A glycine, the one residue with no side chain, sat on a helix of our target, uracil-DNA glycosylase, among hydrophobic neighbours with polar and charged groups around them. The binder placed against this surface was a nanobody.

The target sequence: MKDSWLNILQSEGKKEYFQKIISKLSQAEKEGEIYPEQTKMFRAFEFFQVNQTKVVFLGQDPYPSKGFADGLAFSSMNQKERPKSLQNIFLELKKDYPEVLLKSNSLDNWAKQGVLLLNTQLTVSSGKANSHKNFGWENFIIQVLKEVDKANENVVYVALGNKAYETYLKANIKINKMLRLSHPSPLSYNKSFKDGHLFLKINQRLKELNQQEIDFSTK

The starting nanobody: QVQLVESGGGLVQPGGSLRLSCAASGFLGLFTVRSWVRQAPGEGFEWVSSILLSNHVRDGDSAKGRFTTSRDDAKNTLYLQMSNLQPEDTGVYYCATRNLFSDEGEYDSWGQGTQVTVSS

Every structure and effect here was computed, and none was confirmed by experiment. Numbering ran sequentially along each chain, with no antibody scheme.

At the outset, the binder's CDR3 laid F101 against that glycine, target G13, while binder L100 lay along the same helix. CDR1 brought L30 and F31 to target I22, Q38, M41 and F42, and CDR2 reached the target's N-terminus and E46. Each round began from the best design so far, the parent sequence.

Round 1, L30F+F101L: predicted binding deteriorated versus the parent sequence. Binder L30 had touched target Q38 and M41, and F101 had nestled among target L9, Q10, G13, F18 and I22. The variant could not be placed reliably, and neither mutation could be singled out.

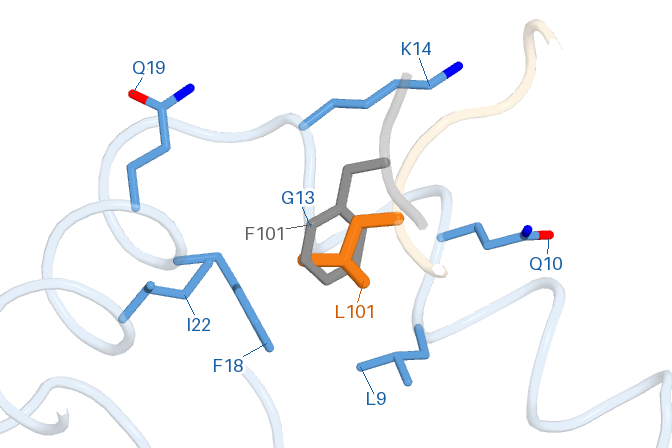
F101L near target G13, F18 and I22, with the old side chain gray, the new one orange and target residues blue. In every panel, a dashed line is a polar contact in that particular model; the description keeps to bonds found in a majority of the models.

In terms of predicted binding, round 2's F31I+R58Q was a step backward. It removed a CDR1 ring from target I22 and F42, and the CDR2 charge that had paired with target D3. No dependable pose emerged to show which mattered.

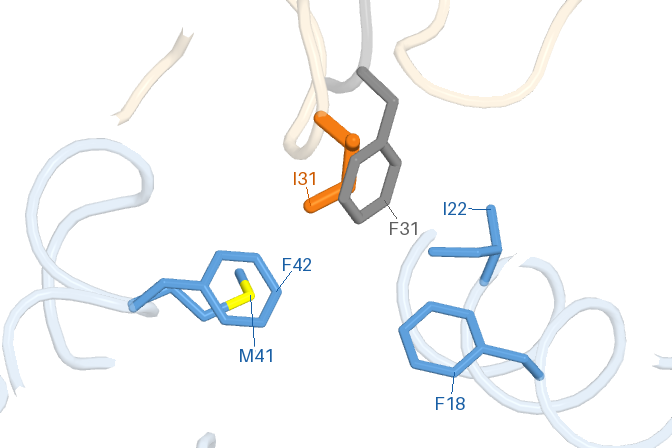
F31I beside target F18, I22, M41 and F42.

Round 3 brought S54R+H56F+L100E, predicted to be looser than the parent sequence. Binder S54 had hydrogen-bonded to target E46, and H56 to target M1 and D3, while L100 had leaned on target L6, L9 and Q10. Phenylalanine lacked histidine's polar atoms, and glutamate perhaps suited those leucines poorly, but the new arrangement was uncertain.

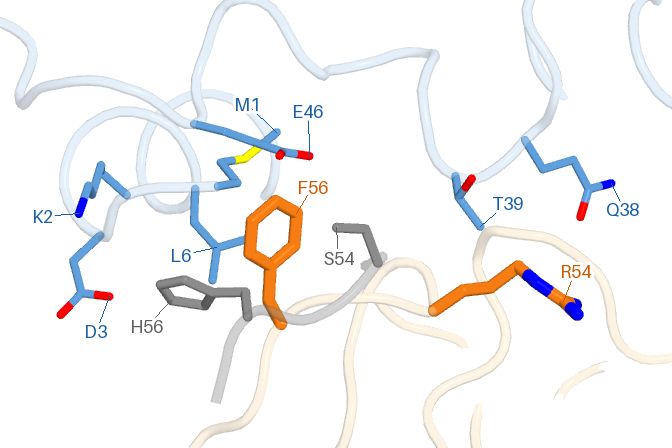
H56F and S54R with target M1, D3, T39 and E46.

The R58K variant of round 4, modelled with the target, seemed no different as a binder. Lysine kept the charge but only grazed target D3 and L6, suggesting that arginine's salt bridge to D3 contributed little. The parent sequence stayed.

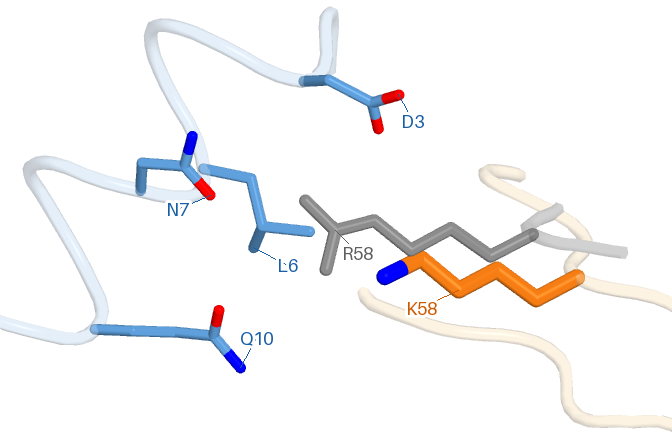
R58K near target D3 and L6.

Round 5, L30F+L52P+L100D: computed binding fell below that of the parent sequence. All three leucines had touched the target, L30 at Q38 and M41, and the others around L6. Proline may have distorted CDR2, or aspartate disrupted hydrophobic packing; without a trustworthy pose, both remained guesses.

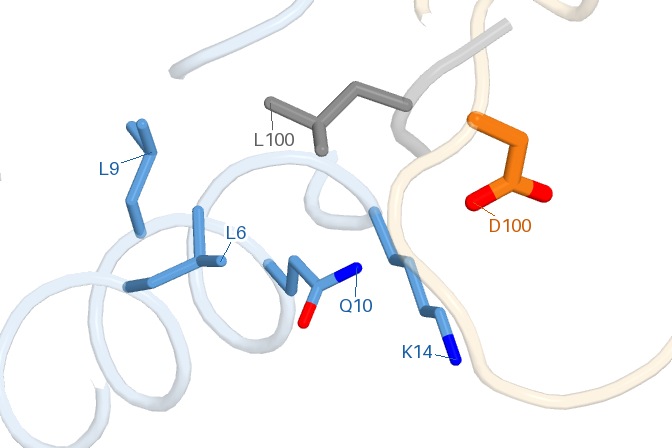
L100D, laid onto the earlier design's pose, near target L6, L9 and Q10.

For predicted binding, R58L in round 6 was neither a gain nor a loss, and it was not kept. Leucine merely brushed target D3 and L6, and contacts shifted around target Q38 and M41. Even the positive charge appeared dispensable here.

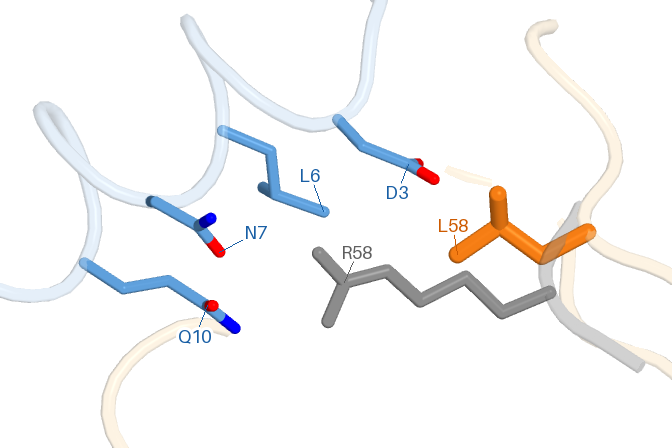
R58L near target D3 and L6.

Round 7 tried F101Y, predicted to be far looser. A single hydroxyl was added to the ring that had sat against target L9, F18 and I22, and no reliable placement remained. Plausibly, that hydrophobic hollow offered the hydroxyl neither room nor a partner.

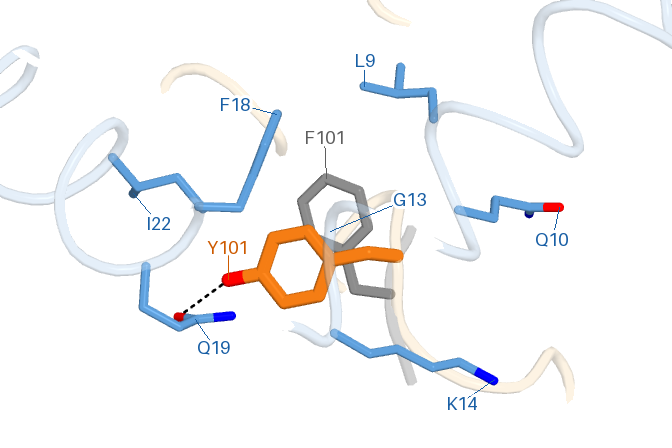
F101Y among target L9, G13, F18 and I22.

Modelled in the complex, round 8's F101W seemed about as strong a binder as the parent sequence, which was retained. Tryptophan still covered target G13, F18 and I22, left L9, and hydrogen-bonded to the backbone of Q10, while binder L100 lost its own bond to Q10. Bulk alone therefore seemed unlikely to explain the tyrosine result.

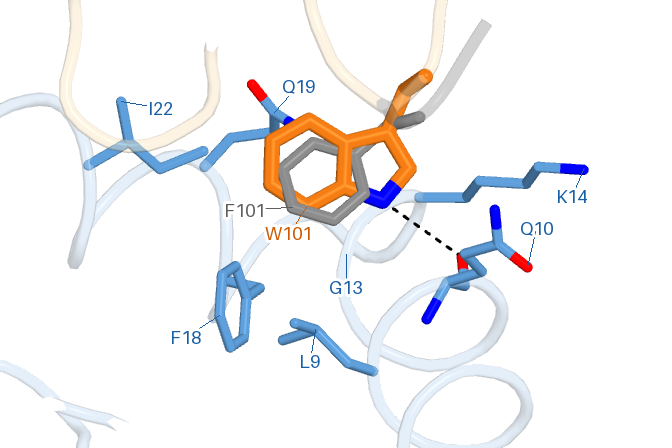
F101W among target Q10, G13, F18 and I22.

Round 9, F31L: predicted binding held steady, and the parent sequence stood. Leucine kept target I22 and traded F42 for M41. Its backbone took over the hydrogen bond to target Q38 as binder L30 lost its contacts, so gains and losses may have cancelled.

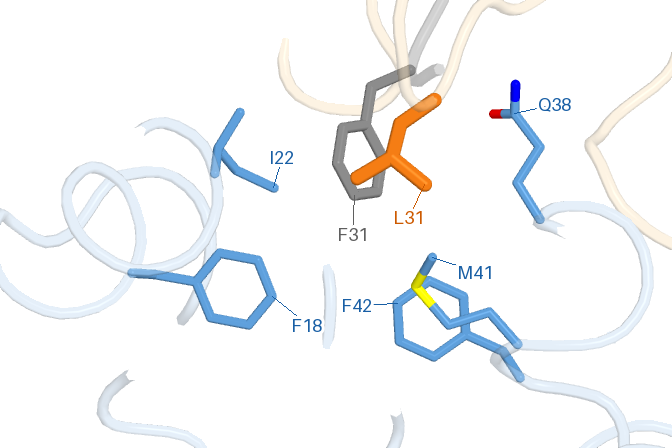
F31L with target I22, Q38, M41 and F42.

In computed binding, F101S in round 10 was a setback. No pose was convincing, but serine was presumably too small and polar to replace the ring over target G13, F18 and I22.

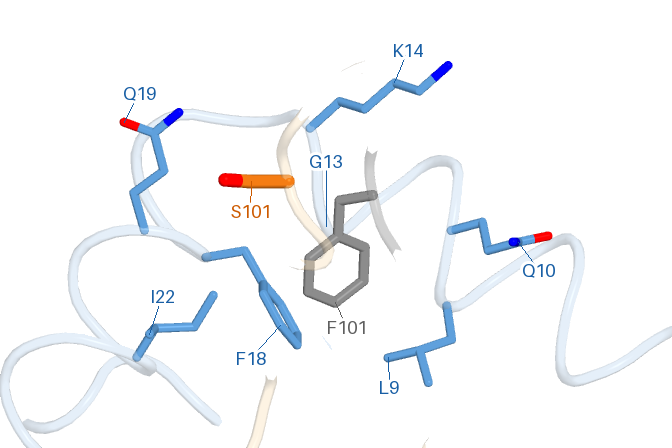
F101S near target G13, F18 and I22.

Round 11 brought H56Y, predicted to be tighter, and it entered the parent sequence. Like histidine, this CDR2 tyrosine hydrogen-bonded to target D3 and the backbone of M1, but its packing moved from K2 and D3 to L6. Binder L53 also reached target M1, while S54 lost its bond to target E46. The longer ring may have added hydrophobic contact while still satisfying its polar partners.

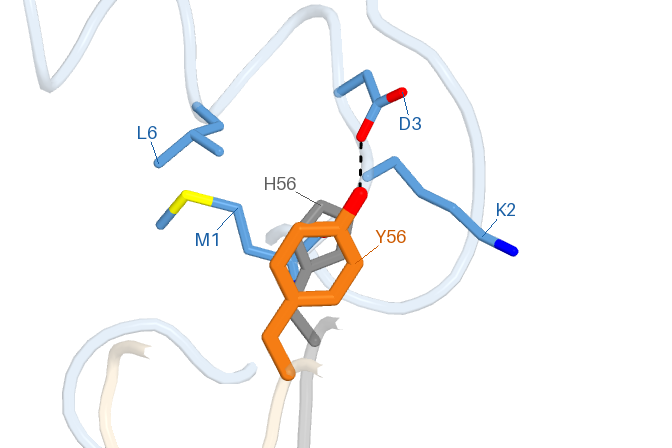
H56Y with target M1, K2, D3 and L6.

The S54P+R58Y variant of round 12, as modelled, seemed a weaker binder. Proline rested on target T39 as serine had, whereas tyrosine gave up the salt bridge to target D3 and found no lasting partner. Since losing that bridge had been tolerated earlier, proline's rigidity or tyrosine's bulk may have been responsible.

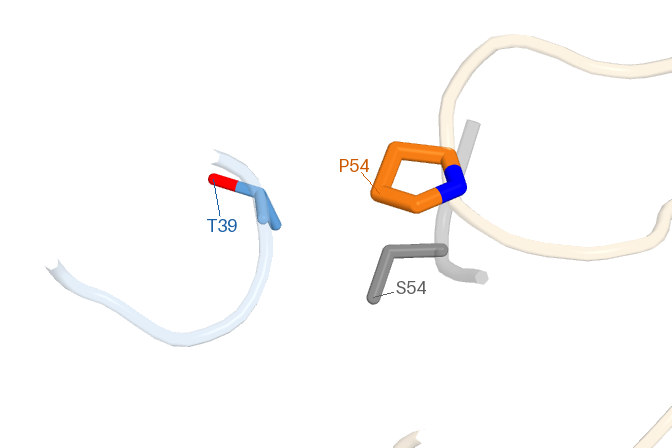
S54P beside target T39.

Round 13, F31W: predicted binding improved, and the mutation was carried forward. Tryptophan met target F18, I22 and F42, just as phenylalanine had in the parent sequence, and its broader ring probably covered them more fully. A salt bridge also appeared between binder D103 and target K14.

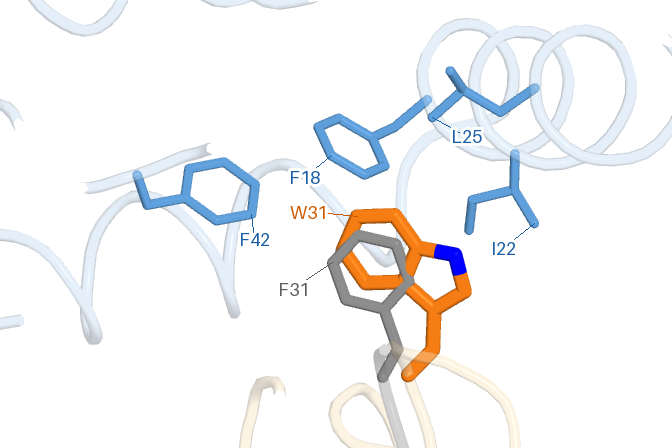
F31W against target F18, I22, L25 and F42.

In terms of predicted binding, round 14's L53I+R58N+F101I was a large step backward. Binder L53 had touched target M1, L9 and F42, and R58 had bonded to target M1 and D3. Losing the ring over target G13 was a natural suspect, but three mutations and an unresolved pose left the cause open.

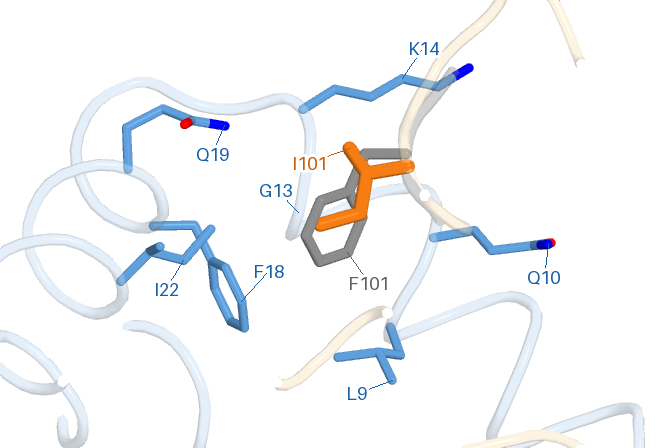
F101I among target L9, G13, F18 and I22.

Round 15 tried L52F+V57I, predicted to be tighter, and both joined the parent sequence. In CDR2, F52 lay against target L6 as leucine had, and position 57 made no consistent contact before or after. Binder L53 lost target M1 and L9. These contacts did not explain the gain.

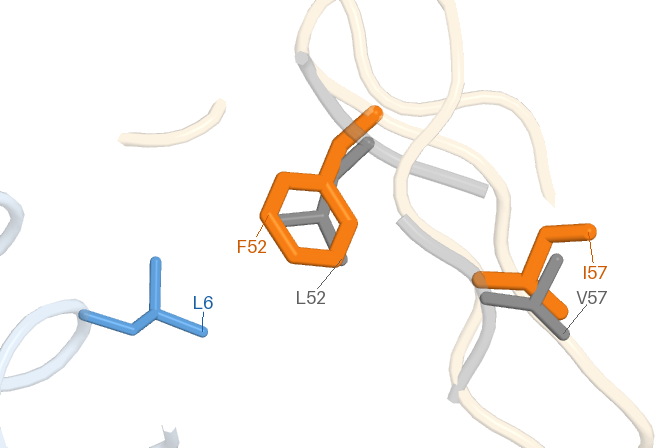
L52F and V57I with target L6.

Modelled with the target, round 16's R98S+D103E+E104P seemed a stronger binder, and all three CDR3 mutations were kept. E103 preserved the salt bridge to target K14, while positions 98 and 104 still had no regular partner on the target. Glutamate's longer reach or a stiffer loop might have helped, though no mutation was tested alone.

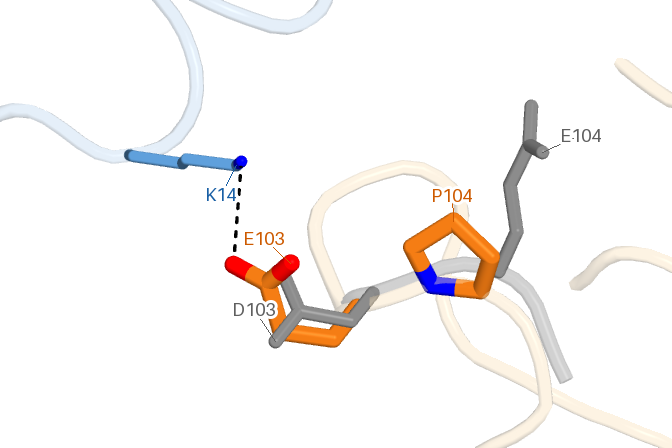
D103E and E104P with target K14.

Round 17, Y56E+L100I+F101Y: predicted binding deteriorated sharply. In the parent sequence, Y56 had by then settled against target M1 and E46, hydrogen-bonding to the latter, and L100 held target Q10. The variant had no credible pose. Glutamate may have repelled E46, and F101Y had already been very costly alone.

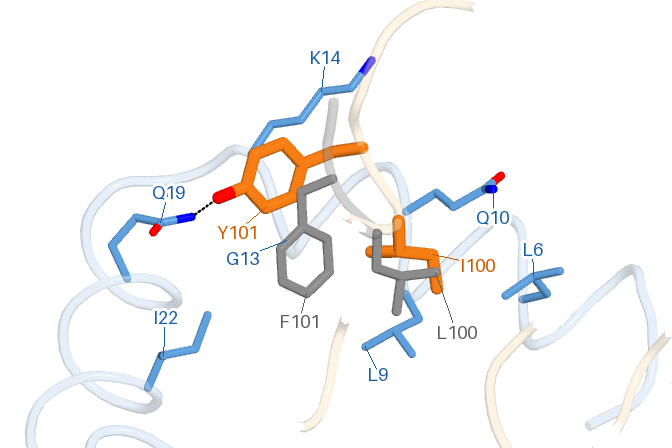
F101Y and L100I near target L9, Q10, G13 and I22.

The best design was thus the one from round 16, carrying F31W+L52F+H56Y+V57I+R98S+D103E+E104P. Its interface was modelled with confidence, and it was predicted to bind far better than the start.

Its sequence: QVQLVESGGGLVQPGGSLRLSCAASGFLGLWTVRSWVRQAPGEGFEWVSSIFLSNYIRDGDSAKGRFTTSRDDAKNTLYLQMSNLQPEDTGVYYCATSNLFSEPGEYDSWGQGTQVTVSS

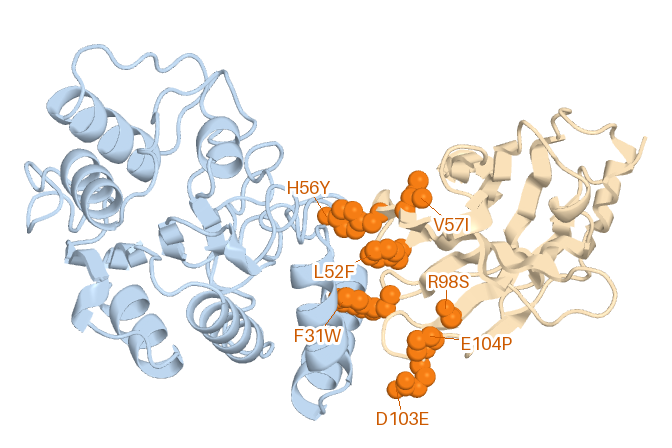
The final complex, with the target pale blue, the binder pale orange and side chains that differ from the start as orange spheres.

So what did this target want? The predictions favored aromatic rings on its hydrophobic patch: phenylalanine at binder 101 over target G13, with tryptophan tolerated, and tryptophan at binder 31 against target F18, I22 and F42. At the edges they favored tyrosine at binder 56, able both to pack and to hydrogen-bond. Phenylalanine at binder 52 on target L6 and glutamate at binder 103 facing target K14 were favored only as parts of combinations, while the salt bridge from binder 58 looked optional.

They disfavored tyrosine and serine at binder 101. Aliphatic residues there, acids at binder 56 or 100, and prolines in CDR2 also looked worth avoiding, though each was tried only alongside other mutations.